# Designing a minibinder against a RelE/ParE family toxin

The target is a type II toxin-antitoxin system RelE/ParE family toxin from Eggerthellaceae.

Target sequence: MNTDFSICVTDAFDDDLRDVLSYLMVDCGSPNAAERMVRAVDRAKELLTCSPFMNAVSSRPRWLGRSYREHYVLKYVIVYRIDGEVVWFLRLFHQTQLYERFVTEWAGSK

Starting binder: MLSYYLYKRKQKAQRRRAFKYLLRKIRRRRRRNNNHDDDDEVEEEVEAEMRELQRRFPGISRRFRRVFRLFLRWSFGRRRR

All structures and binding effects here are computed predictions, not measurements.

## 1. Phenylalanine 64 to tryptophan

Changing phenylalanine 64 to tryptophan in the binder's third helix should weaken binding, by prediction. Phe64 rests against the target's Met25, Gly29 and Pro31. The larger ring trades Gly29 for Ser30 and Ala34, while binder Arg15, Arg16 and Arg30 lose contacts, suggesting that its bulk shifts the fit. Phe64 stays.

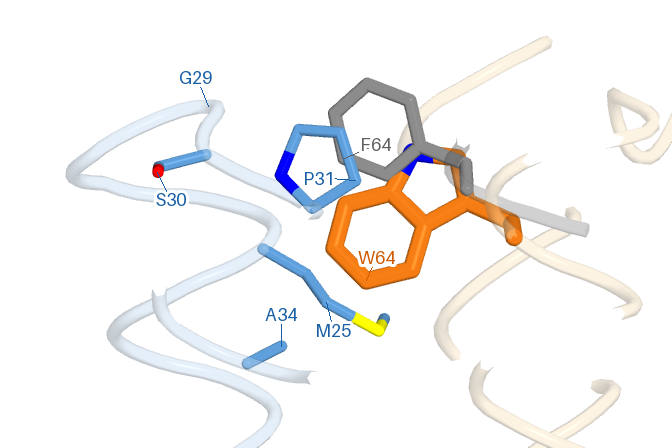
Phenylalanine 64 (gray) to tryptophan (orange), with target Met25, Gly29, Ser30, Pro31 and Ala34 in blue. Each close-up shows one of several predicted models, with close polar atoms joined by dashes; a bond that most other predictions lack is treated as absent in the text.

## 2. Arginine 16 to tyrosine

The modeled complex suggests that arginine 16 to tyrosine loosens binding. In the binder's first helix, Arg16 lies against target Val26 and forms a salt bridge with Asp27. Neutral tyrosine only grazes the target, and binder Arg15 loses its hydrogen bonds to the target backbone. Either loss could contribute, and Arg16 is kept.

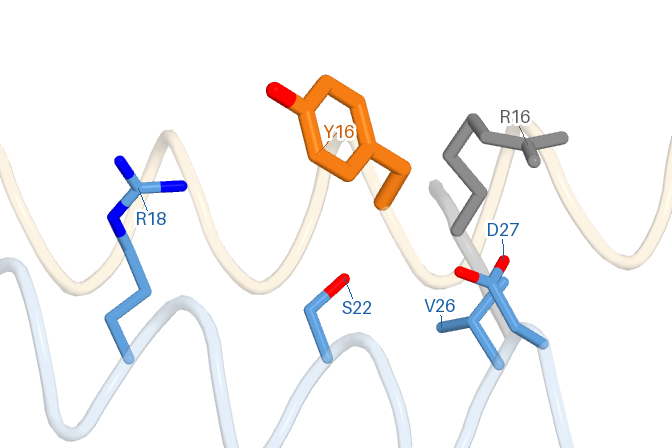
Arginine 16 to tyrosine, near target Arg18, Ser22, Val26 and Asp27.

## 3. Lysine 12 to serine

Lysine 12 to serine is predicted to be unfavorable. One turn from binder Arg16, Lys12 also touches target Val26 and pairs with Asp27. Short, uncharged serine gives up the salt bridge and most of the packing, which probably explains the cost. The working design is still the starting sequence.

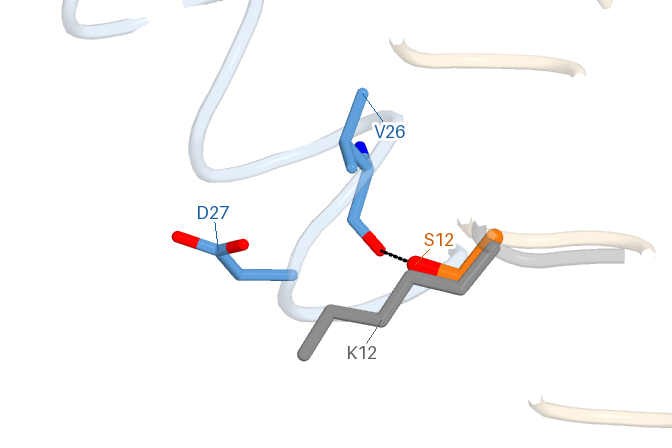
Lysine 12 to serine, beside target Val26 and Asp27.

## 4. Arginine 30 to lysine

Predicted binding after changing arginine 30 to lysine is better than that of the working design. Further along the first helix, Arg30 packs and pairs with target Asp14, whereas lysine forms salt bridges with both Asp11 and Asp14. The added pairing or the slimmer side chain might help; this mutant cannot separate the two. Lys30 is carried forward.

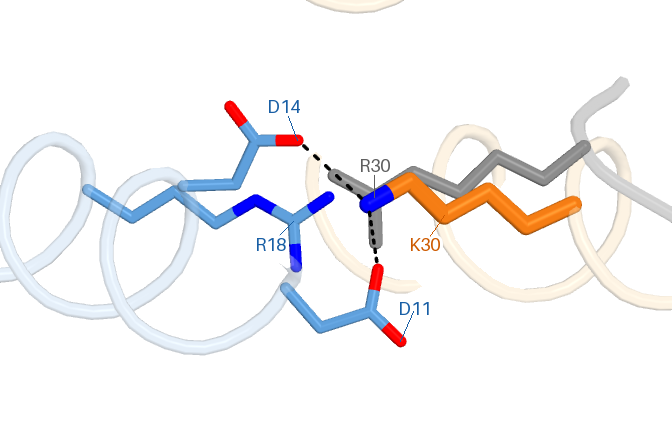
Arginine 30 to lysine, with target Asp11, Asp14 and Arg18.

## 5. Arginine 66 to tyrosine

The computed verdict on arginine 66 to tyrosine is essentially unchanged binding. This third-helix position still leans on target Glu35, but exchanges its salt bridge there for a hydrogen bond to Arg39. The new bond may offset that loss and others at binder Leu70 and Trp74. Arg66 remains.

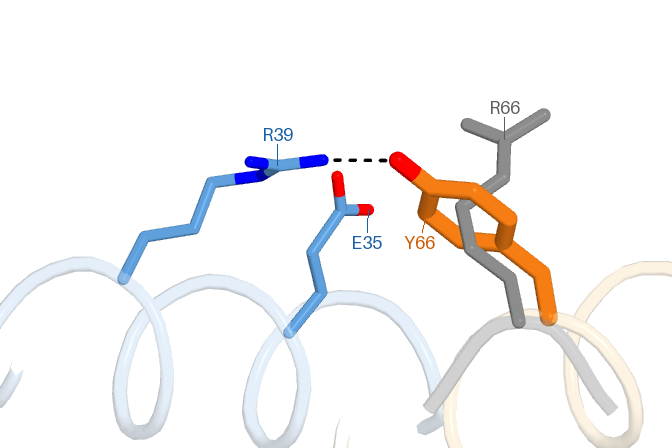
Arginine 66 to tyrosine, beside target Glu35 and Arg39.

## 6. Leucine 70 to phenylalanine

Changing leucine 70 to phenylalanine is expected to make binding much weaker. From the third helix, Leu70 fits against target Glu35, Val38 and Arg39. The ring instead meets Val38 and Asp42, and binder Phe64 comes away from target Gly29 and Pro31. A rigid aromatic group seems to disturb how the helix sits, so Leu70 stays.

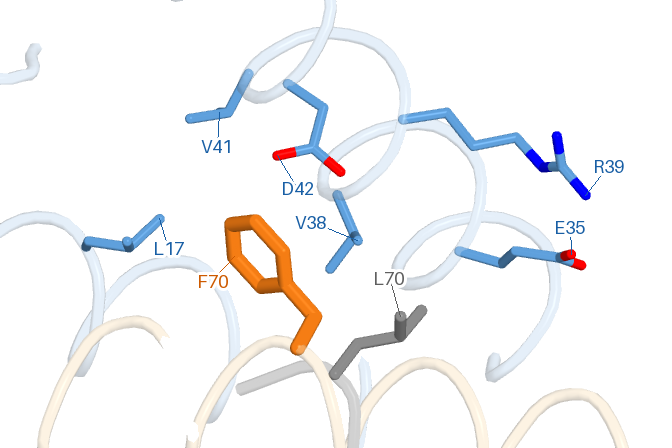
Leucine 70 to phenylalanine, among target Glu35, Val38, Arg39 and Asp42.

## 7. Lysine 30 to histidine

The modeled complex suggests that lysine 30 to histidine leaves binding about the same. The salt bridges to target Asp11 and Asp14 disappear, and histidine makes no lasting contact in their place. Those bridges therefore appear dispensable. The working design keeps Lys30.

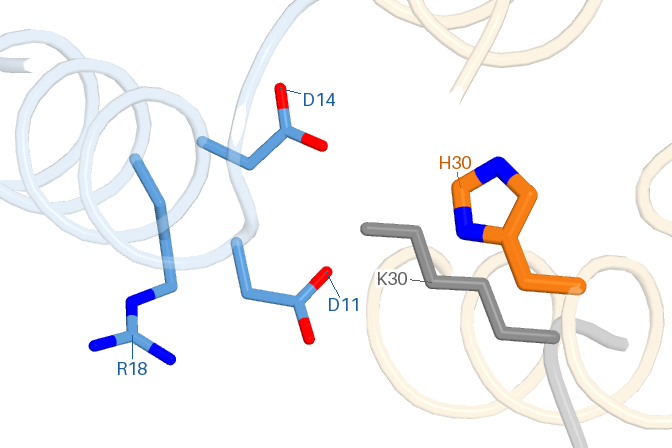
Lysine 30 to histidine, with target Asp11, Asp14 and Arg18.

## 8. Valine 67 to alanine

Valine 67 to alanine has no clear predicted effect. In the third helix, Val67 touches target Met25, Pro31, Ala34 and Glu35, while alanine reaches only Pro31. Binder Arg15 and Phe19 gain packing against target Val26, which may compensate. Val67 is retained.

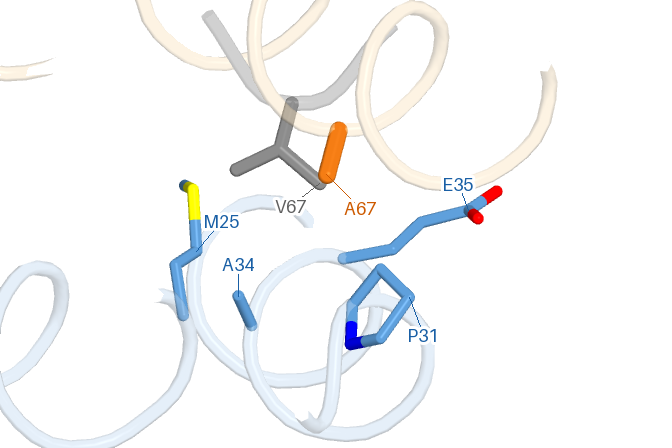
Valine 67 to alanine, among target Met25, Pro31, Ala34 and Glu35.

## 9. Phenylalanine 19 to threonine

Predicted binding after changing phenylalanine 19 to threonine is far worse than that of the working design. Phe19 extends from the first helix across target Arg18, Leu21, Ser22 and Met25. The mutant cannot be placed reliably on the target, so its contacts are unknown. Threonine is plausibly too small and polar to replace the ring, and Phe19 stays.

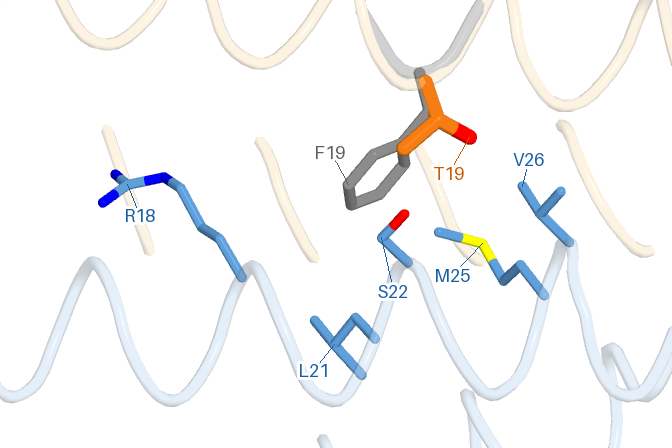
Phenylalanine 19 to threonine, with target Arg18, Leu21, Ser22 and Met25.

## 10. Phenylalanine 68 to isoleucine

The computed verdict on phenylalanine 68 to isoleucine is sharply reduced binding. Phe68, in the third helix, presses on target Met25, which isoleucine merely brushes. Binder Arg15 and Phe64 also lose contacts nearby. Since both side chains are hydrophobic, reach and shape seem to be what matters. Phe68 is kept.

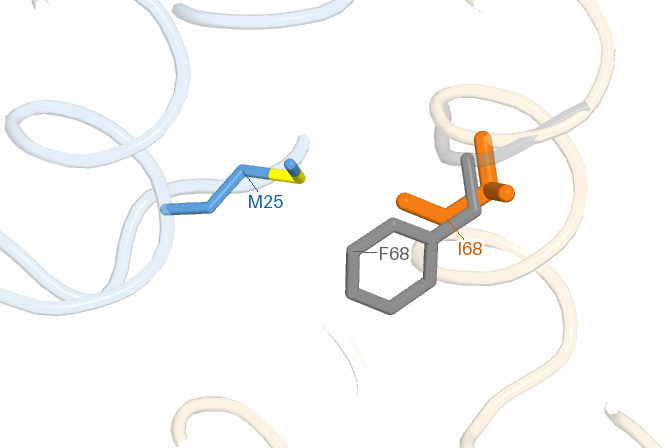
Phenylalanine 68 to isoleucine, beside target Met25.

## 11. Lysine 30 to tyrosine

Changing lysine 30 to tyrosine is expected to weaken binding greatly. Tyrosine loses the salt bridges and only skims target Asp11. Binder Arg80 takes up target Asp11 and Asp14, while binder Arg15 and Trp74 lose hydrogen bonding. Histidine shed the same bridges harmlessly, so tyrosine's bulk is the likelier problem. Lys30 remains.

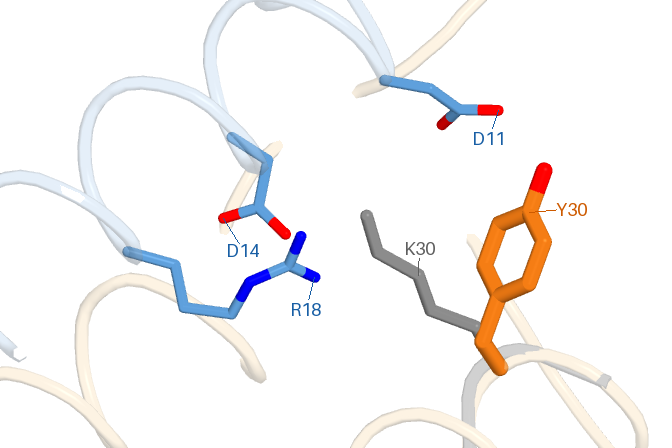
Lysine 30 to tyrosine, with target Asp11, Asp14 and Arg18.

## 12. Lysine 30 to asparagine

The modeled complex suggests that lysine 30 to asparagine hardly changes binding. Asparagine replaces the salt bridges with no persistent contact, although binder Arg79 gains a backbone hydrogen bond with target Val9 and binder Arg80 pairs with target Asp11. Across these variants, avoiding the large arginine and tyrosine seems more important than charge. Lys30 stays.

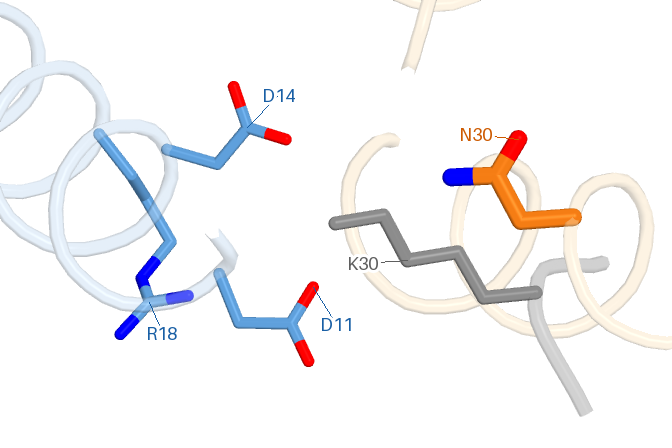
Lysine 30 to asparagine, with target Asp11, Asp14 and Arg18.

## 13. Arginine 78 to threonine

Arginine 78 to threonine is predicted to be favorable. In the working design, Arg78 sits in the terminal loop and only grazes target Lys45, a like charge. Threonine hydrogen bonds to Lys45 and nestles against Val9 on a target strand. Binder Arg79 gains a backbone hydrogen bond with that valine, and binder Arg80 packs on it and pairs with target Asp14.

Binder Trp74 loses its hydrogen bond to Asp14, but the better seated loop apparently outweighs this. Thr78 joins Lys30 in the working design.

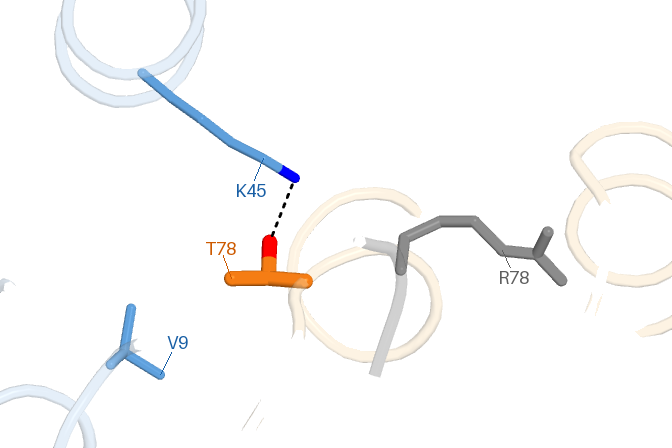
Arginine 78 to threonine, beside target Val9 and Lys45.

## 14. Arginine 15 to tyrosine

Predicted binding after changing arginine 15 to tyrosine is far worse than that of the working design. From the first helix, Arg15 hydrogen bonds to the backbone of target Met25 and Val26 and rests on Val26. Tyrosine scarcely touches either, probably because it cannot match arginine's flexible reach and array of hydrogen bond donors. Arg15 is retained.

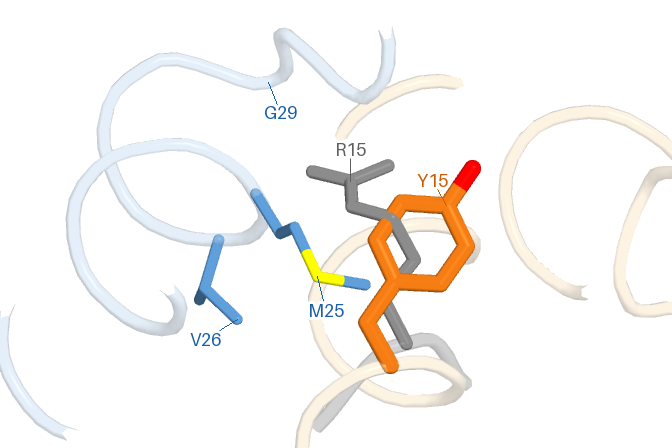
Arginine 15 to tyrosine, near target Met25, Val26 and Gly29.

## 15. Phenylalanine 64 to asparagine

The computed verdict on phenylalanine 64 to asparagine is greatly reduced binding. Packing against target Met25, Gly29 and Pro31 dwindles to glancing contact, and binder Arg15 and Phe19 lose contacts too. With tryptophan also unfavorable, this patch seems to prefer a nonpolar group of phenylalanine's size. Phe64 stays.

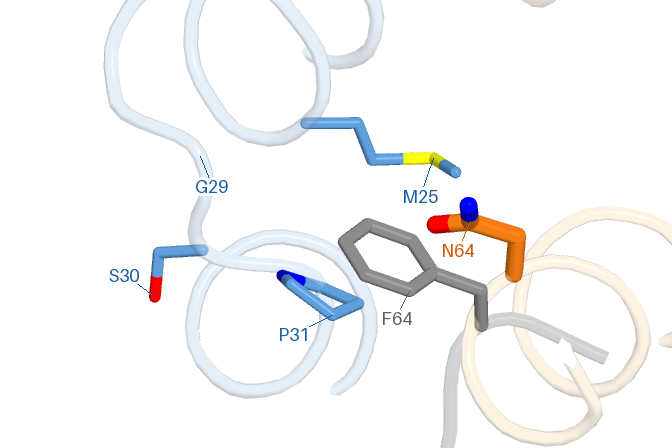
Phenylalanine 64 to asparagine, with target Met25, Gly29, Ser30 and Pro31.

## 16. Phenylalanine 71 to tyrosine

Changing phenylalanine 71 to tyrosine is expected to make binding tighter. Both rings extend from the third helix onto target Leu17 and Leu21. The added hydroxyl shows no new partner, so the contacts do not explain the gain. Tyr71 is carried forward.

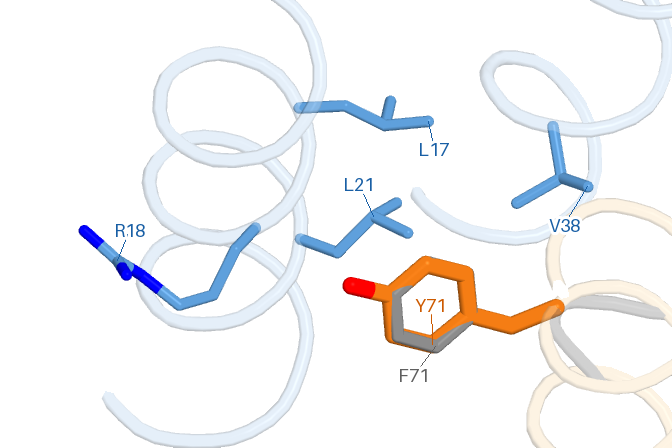
Phenylalanine 71 to tyrosine, among target Leu17, Arg18, Leu21 and Val38.

## The final design

The best design combines arginine 30 to lysine, arginine 78 to threonine and phenylalanine 71 to tyrosine. It is predicted to bind far better than the starting binder, and its interface is modeled with confidence.

Final binder: MLSYYLYKRKQKAQRRRAFKYLLRKIRRRKRRNNNHDDDDEVEEEVEAEMRELQRRFPGISRRFRRVFRLYLRWSFGTRRR

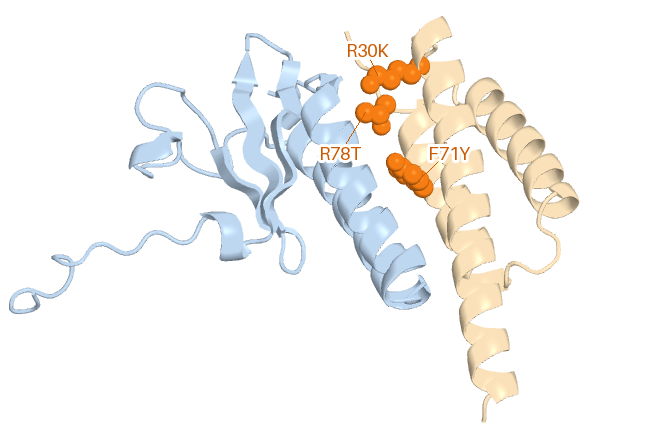
The final complex, with the target pale blue, the binder pale orange and the mutated side chains as orange spheres.

## What this target wants from a binder

The predictions favor a closely fitted hydrophobic core around target Met25, with phenylalanines at binder positions 19, 64 and 68. Beside it, they prefer leucine at 70 against target Val38 and tyrosine at 71 over target Leu17 and Leu21. Binder Trp74 also packs broadly, though it was never varied.

Around this core, they favor long, positive side chains at binder positions 12, 15 and 16, near target Asp27 and the backbone of Met25 and Val26. Small, polar threonine at 78 suits target Val9 and Lys45. Binder position 30 accepts lysine, histidine or asparagine about equally, while 66 tolerates tyrosine and 67 alanine.

The predictions argue against shrinking the core phenylalanines, enlarging binder positions 64 or 70, neutralizing 12, 15 or 16, and placing arginine or especially tyrosine at 30.